A surface made mostly of loops gives a binder an awkward chemical problem: exposed backbone needs hydrogen-bond partners, prolines and leucines offer only scattered nonpolar patches, and charges of both signs lie nearby. This site on uridine kinase from Actinophytocola is such a surface.

Target sequence: MTAEVADAIVELPAARFHRVAVDGVLGAGMVHFADELAAELSGRGTPVVRASVDGFHNPARTRHRRGRDSPEGFYRDSFDYGRFIRLLLDPFGPEGSGSYVQQVYDARREREVRRPPALAEPGTVLVVDGIFLHRDELVRFWDYTVWLESGGSLPTDHGRRVAEGQRLYQHECDPRTRAGTVIGDREPRTPPIAIG

The starting design is a 91-residue minibinder that meets it with helices 3 and 4: MSEDELFEKLYEAIEEFLKNNKEPDKKAIKKAVKKLIKIAKEYGIDDIVKIRKILHDAFVKAWDKNPELLEELMHKLMAEFLDEIEEEDDE

Predicted complex (target, then binder):
């Protein structure tokens, strides 16, 4: 499965950089799949930078602007897409600089993270895991995407806000249809604690 | 010119640009890039990989003082610099 996705990526038109999304619902195993894909690409001689949309959470006060229990707040307000685009995605564009930042916020500790930019060599593939990566505002940035199919119900420890927020996303954006590859039958993994 | 002198000149040019341009338009960005390219040409542009690293390091130093402004500008300035210096190397 990762070998077939890696084949698709190495066949992309030549560019200074490529951006790849590994999307799914919480518990679908996006981090694990993205790590396996990065290892496969690296094993073929392709430089890879790994990142997660989780490094770009908004502060809690922003995430909860629509109410603490709002599914729409979870879907629309969880991440700082402005900084995600400016500091990570744009630098890895086809004419990008390669000067990027992987994280601006630690949502578990509710703290800003200040890191100087790093420099990626030309030819690097950025592999990003996360949720909501096929949003209309993001879909144009990806050169290739993966949707990890969840075969079951969402874990009950995430609550209604998270579950309904993920359903809103899937209804609005239909990521399964938009993805370049759909991966099914992944074993459920214990999801990270949801930053709600 | 040494690598250290290249770094210092690039850093000084970046700081001067940031001091004088809080909301730069496209012309101001192009003017800053042309100044950075002129400095790089005084060093010699036969090792673009090295120049790219030194310019990146100069921006990182400027980042410590002006992180919010450089969030909006650093990628644009770096990318425009790389596009223009690669064009001149190809000619």

All structures and binding effects here are computed, not measured in a laboratory. Each mutant is made from the working design, the best so far, and compared with it.

M74I+A79K alters binder helix 4, where Met74 rests on target Pro117 and Ala79 grazes target Glu95 and Ser97. The mutant is predicted to outperform the starting design, and both changes are kept. Ile74 holds the proline contact, while Lys79 forms a salt bridge with Glu95. The charge pair may help, but neither change is tested alone.

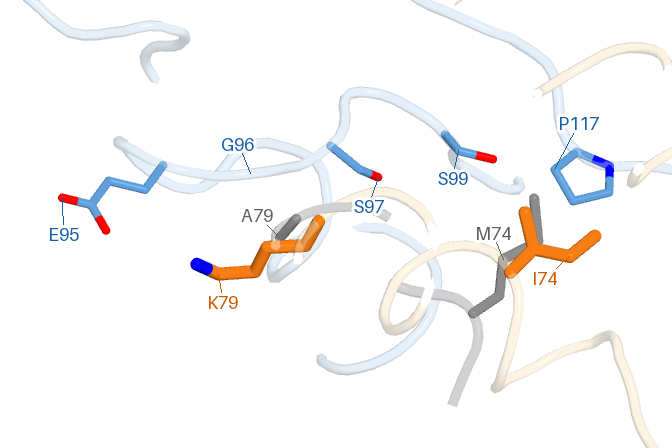
M74I+A79K near target Glu95, Ser97 and Pro117, with old side chains gray, new ones orange and target residues blue. Throughout, dashed lines are the polar contacts of just the one model drawn; a bond that most other predictions lack is treated as absent in the text.

In R52H+E86D, binder Arg52 initially hydrogen-bonds to the target backbone at Ser97 and Ala120 and lies against Leu119 and Pro122, while binder Glu86 pairs with target Arg16. The modelled interface binds worse. Asp86 keeps the salt bridge, but His52 retains only the Ser97 bond, suggesting that it lacks arginine's reach.

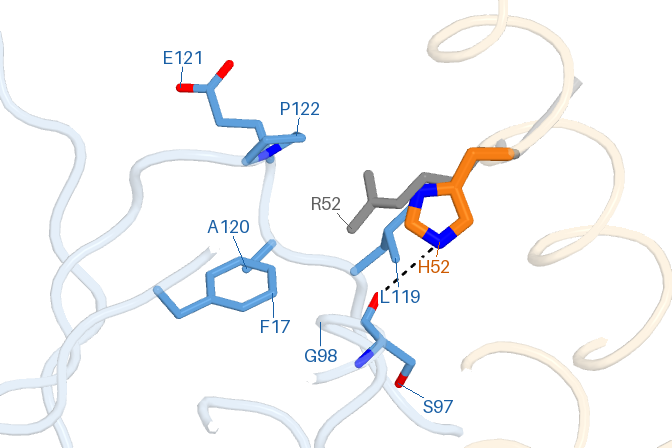
R52H near target Ser97, Leu119, Ala120 and Pro122.

V60T+E71I replaces binder Val60, which touches target Pro116, and binder Glu71, which pairs with target Arg83 and touches Leu87. The predicted interaction loses a great deal of strength. Thr60 adds contact with target Pro117, but Ile71 leaves both former partners and only brushes that proline. Removing an acid beside an arginine may contribute.

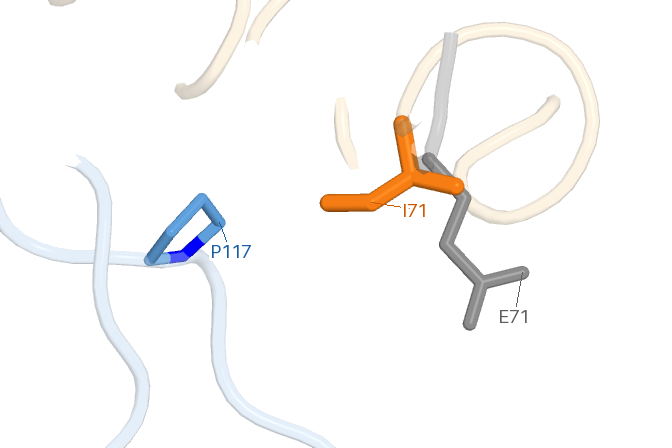
E71I near target Pro117, with the old binder superimposed on the new pose.

L36F changes a leucine in binder helix 2 that has no lasting target contact. The mutant is predicted to outperform the working design, and the change is carried forward. Phe36 also stays off the target, yet binder Met78, Lys79 and Leu82 gain contacts with target Ser99, Ser97 and Arg16, respectively. The larger ring may act indirectly, through the binder's internal packing.

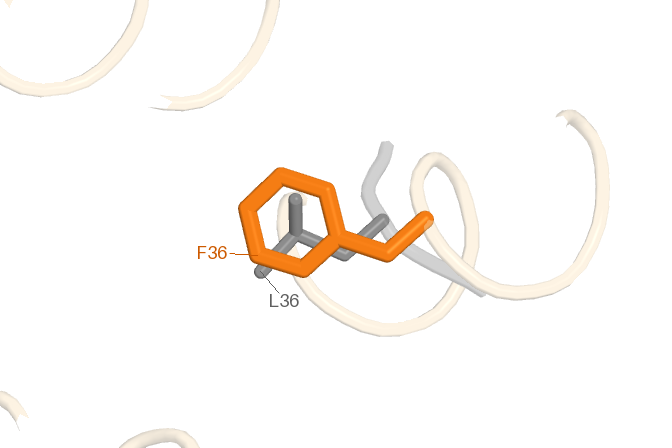
L36F, with no target residue close enough to be drawn.

R52Q+L82I changes binder Arg52, which now also pairs with target Glu121, and binder Leu82, which lies against target Arg16 and Ser97. The computed interface binds worse. Gln52 merely skims target Leu119, and Ile82 keeps only Ser97. Either loss could explain the decline.

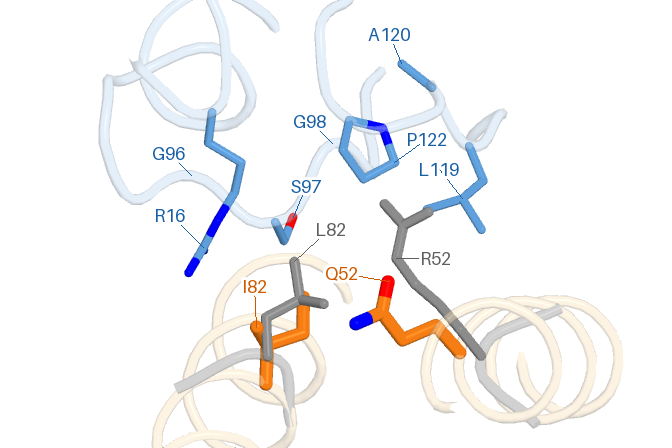
R52Q+L82I near target Arg16, Ser97 and Leu119.

R52K changes only the binder arginine that spans the target loops at Ser97 and Leu119 to Pro122. The modelled interaction weakens sharply. Lys52 finds no stable partner, so positive charge alone appears insufficient: lysine lacks the flat guanidinium group that can donate hydrogen bonds in several directions.

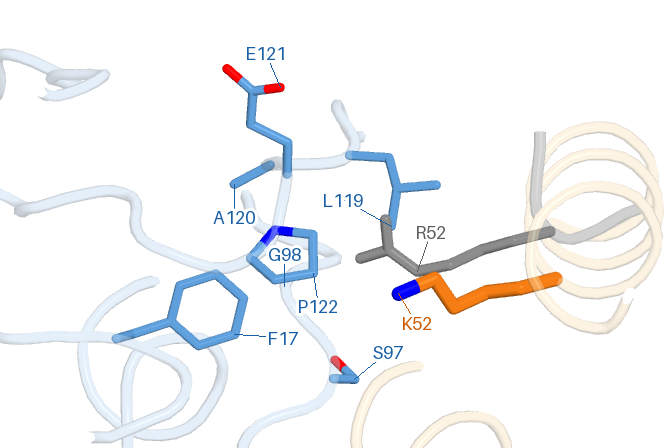
R52K near target Ser97, Ala120 and Glu121.

M1G+E68D alters binder Met1, which makes no regular target contact, and binder Glu68, which pairs with target Arg114. The mutant is predicted to perform like the working design and is not kept. Gly1 remains unengaged and Asp68 preserves the salt bridge, which seems to tolerate a shorter acid.

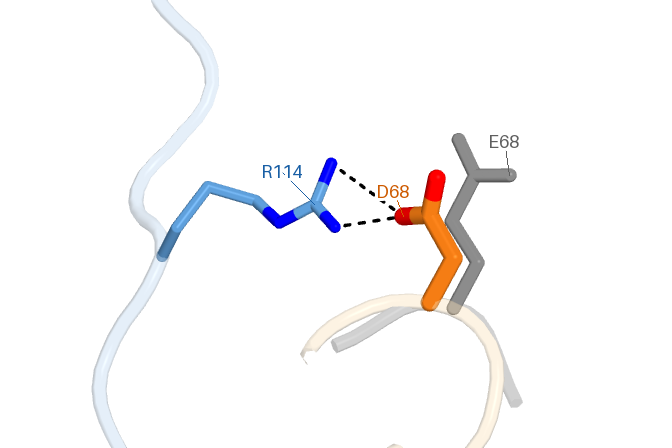
E68D near target Arg114.

E72A+L82E replaces binder Glu72, salt-bridged to target Arg86, and binder Leu82, which touches target Arg16 and Ser97. The interface is expected to bind far worse. Ala72 loses contact, Glu82 scarcely reaches Arg16, and binder Asp83 loses its own bridge to that arginine. Lost charge pairing and lost packing probably both matter.

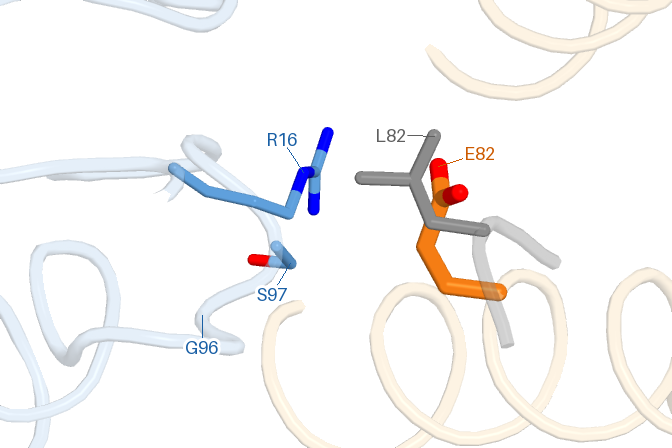
L82E near target Arg16, Gly96 and Ser97.

R52V+D83Q changes the binder's loop-spanning Arg52 along with its Asp83, a partner of target Arg16. The predicted interaction keeps about the same strength, and the working design stays. Val52 only grazes target Leu119, but Gln83 hydrogen-bonds to target Glu95, and binder Trp63 gains a backbone hydrogen bond with target Arg114. These gains may compensate, although the contacts do not fully explain the result, since binder Glu71 also loses its bridge to target Arg83.

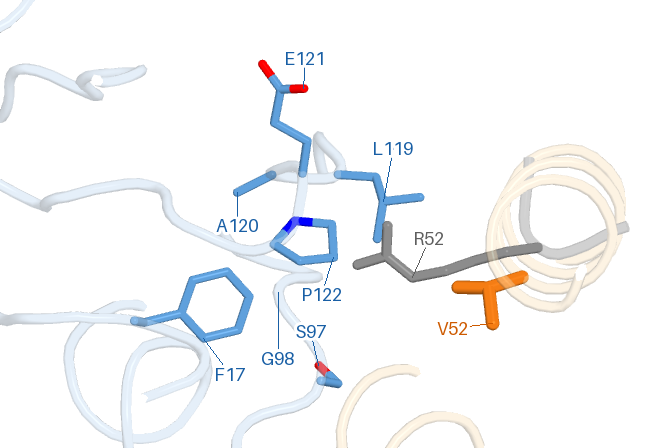
R52V near target Ser97, Leu119 and Glu121.

E72Y+K79E replaces binder Glu72, paired with target Arg86, and binder Lys79, which now rests on target Ser97 without its earlier salt bridge. The mutant is predicted to underperform by a wide margin. Tyr72 makes no lasting contact, while Glu79 still touches Ser97. The missing Arg86 pairing and a new negative charge near target Glu95 are both plausible costs.

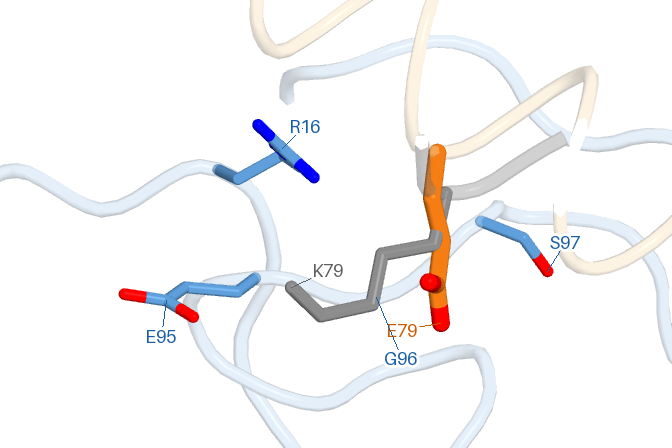
K79E near target Arg16, Glu95 and Ser97.

R52Y puts an aromatic ring where binder Arg52 bonds to the target backbone and Glu121. The modelled interface binds worse. Tyr52 keeps the bond to target Ser97 and the contact with Leu119 but misses Ala120, Glu121 and Pro122, so it seems to do only part of arginine's job.

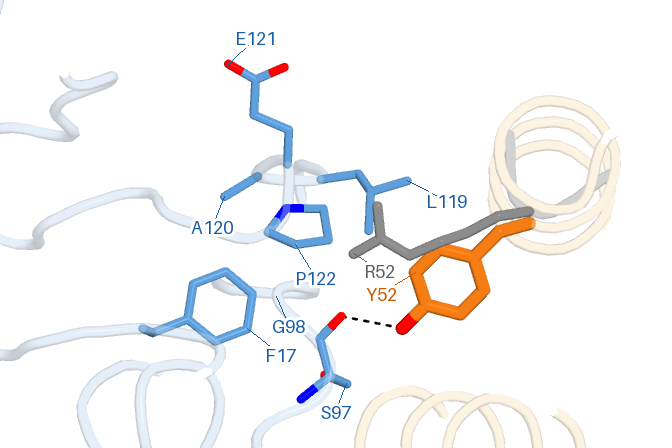
R52Y near target Ser97, Leu119 and Pro122.

R52V+E71I replaces the binder's loop-spanning arginine and its Glu71, which contacts target Arg83 and Leu87. The computed interaction loses strength. Val52 again just brushes target Leu119, while Ile71 settles against target Leu87 and Val101 without a salt bridge. Comparison with R52V+D83Q suggests that the accompanying change determines how a Val52 design fares.

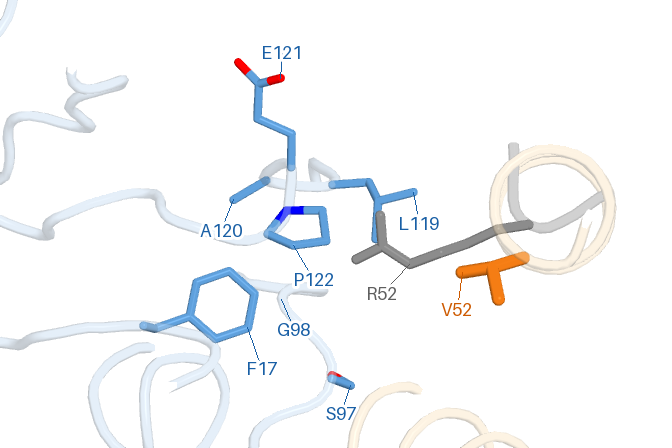
R52V near target Leu119, Ala120 and Pro122.

R52Q+K79R changes binder Arg52 and Lys79, both of which contact target Ser97. The mutant is predicted to fall far below the working design. Gln52 keeps only target Ser97 and Leu119. Arg79 bonds to the backbone of target Glu95 but sits close to target Arg16, so repulsion may add to the losses at binder position 52.

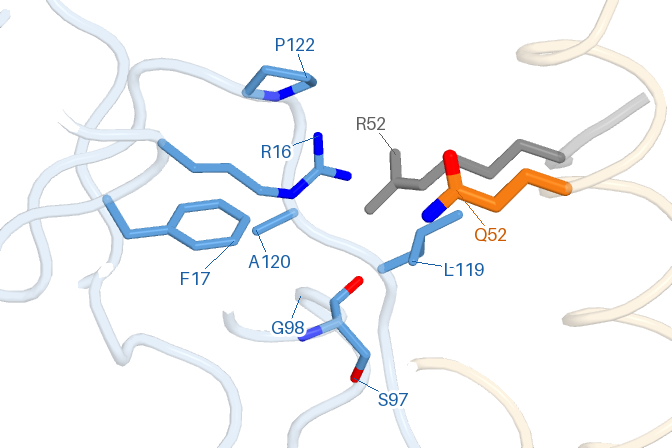
R52Q near target Ser97, Leu119 and Ala120.

H56L+E72Y replaces binder His56, which hydrogen-bonds to target Ser99 and lies along Pro117 to Leu119, and binder Glu72, the partner of target Arg86. The predicted interface binds worse. Leu56 and Tyr72 preserve the packing but lose the hydrogen bond and salt bridge, suggesting that shape alone does not replace polar pairing.

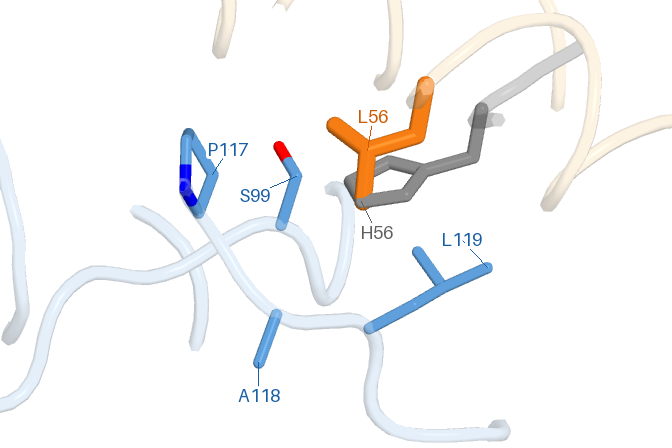
H56L near target Ser99, Pro117, Ala118 and Leu119.

L82F enlarges the binder leucine lying against target Arg16 and Ser97. The modelled interaction holds roughly its strength, and the change is not kept. Phe82 retains both contacts and reaches target Pro122, so there seems to be room for a ring but little reward.

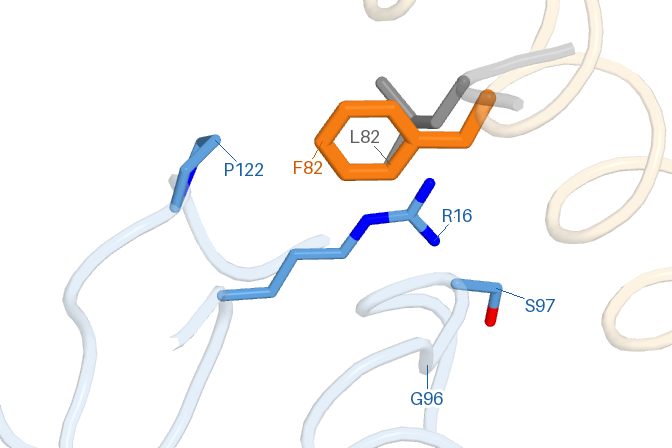
L82F near target Arg16, Ser97 and Pro122.

The best design overall carries L36F+M74I+A79K and is predicted to bind better than the start, with a confidently modelled interface.

Final sequence: MSEDELFEKLYEAIEEFLKNNKEPDKKAIKKAVKKFIKIAKEYGIDDIVKIRKILHDAFVKAWDKNPELLEELIHKLMKEFLDEIEEEDDE

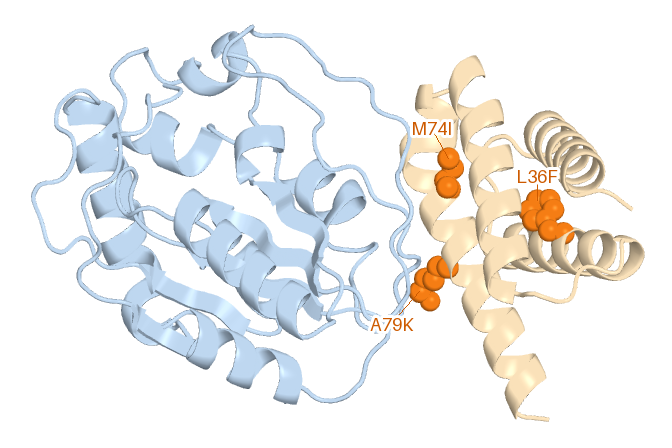
The final complex, with the target pale blue, the binder pale orange and side chains that differ from the start as orange spheres.

On binder helix 3, the predictions favor side chains that combine hydrogen bonding with packing along the target's loops. Arg52 spans target Ser97 and Leu119 to Pro122, and His56 links target Ser99 with the stretch from Pro117 to Leu119. The binder's nonpolar Val60, Trp63 and Ile74 cover target Pro116 and Pro117, while its Phe36 appears to help from outside the interface.

On helix 4, they favor acids facing the target's arginines: binder Glu68 or Asp68 for Arg114, Glu71 for Arg83, Glu72 for Arg86, and Asp83 and Glu86 for Arg16. Around target Ser97, they favor a binder with His75, Lys79 and leucine or phenylalanine at 82.

The predictions discourage replacing binder Arg52, even with lysine, although valine breaks even when paired with D83Q. They also disfavor designs that remove the acids at binder positions 71 or 72, put glutamate at 79 or 82, or put arginine at 79. Those cautions come from combined changes, so each residue's share remains uncertain.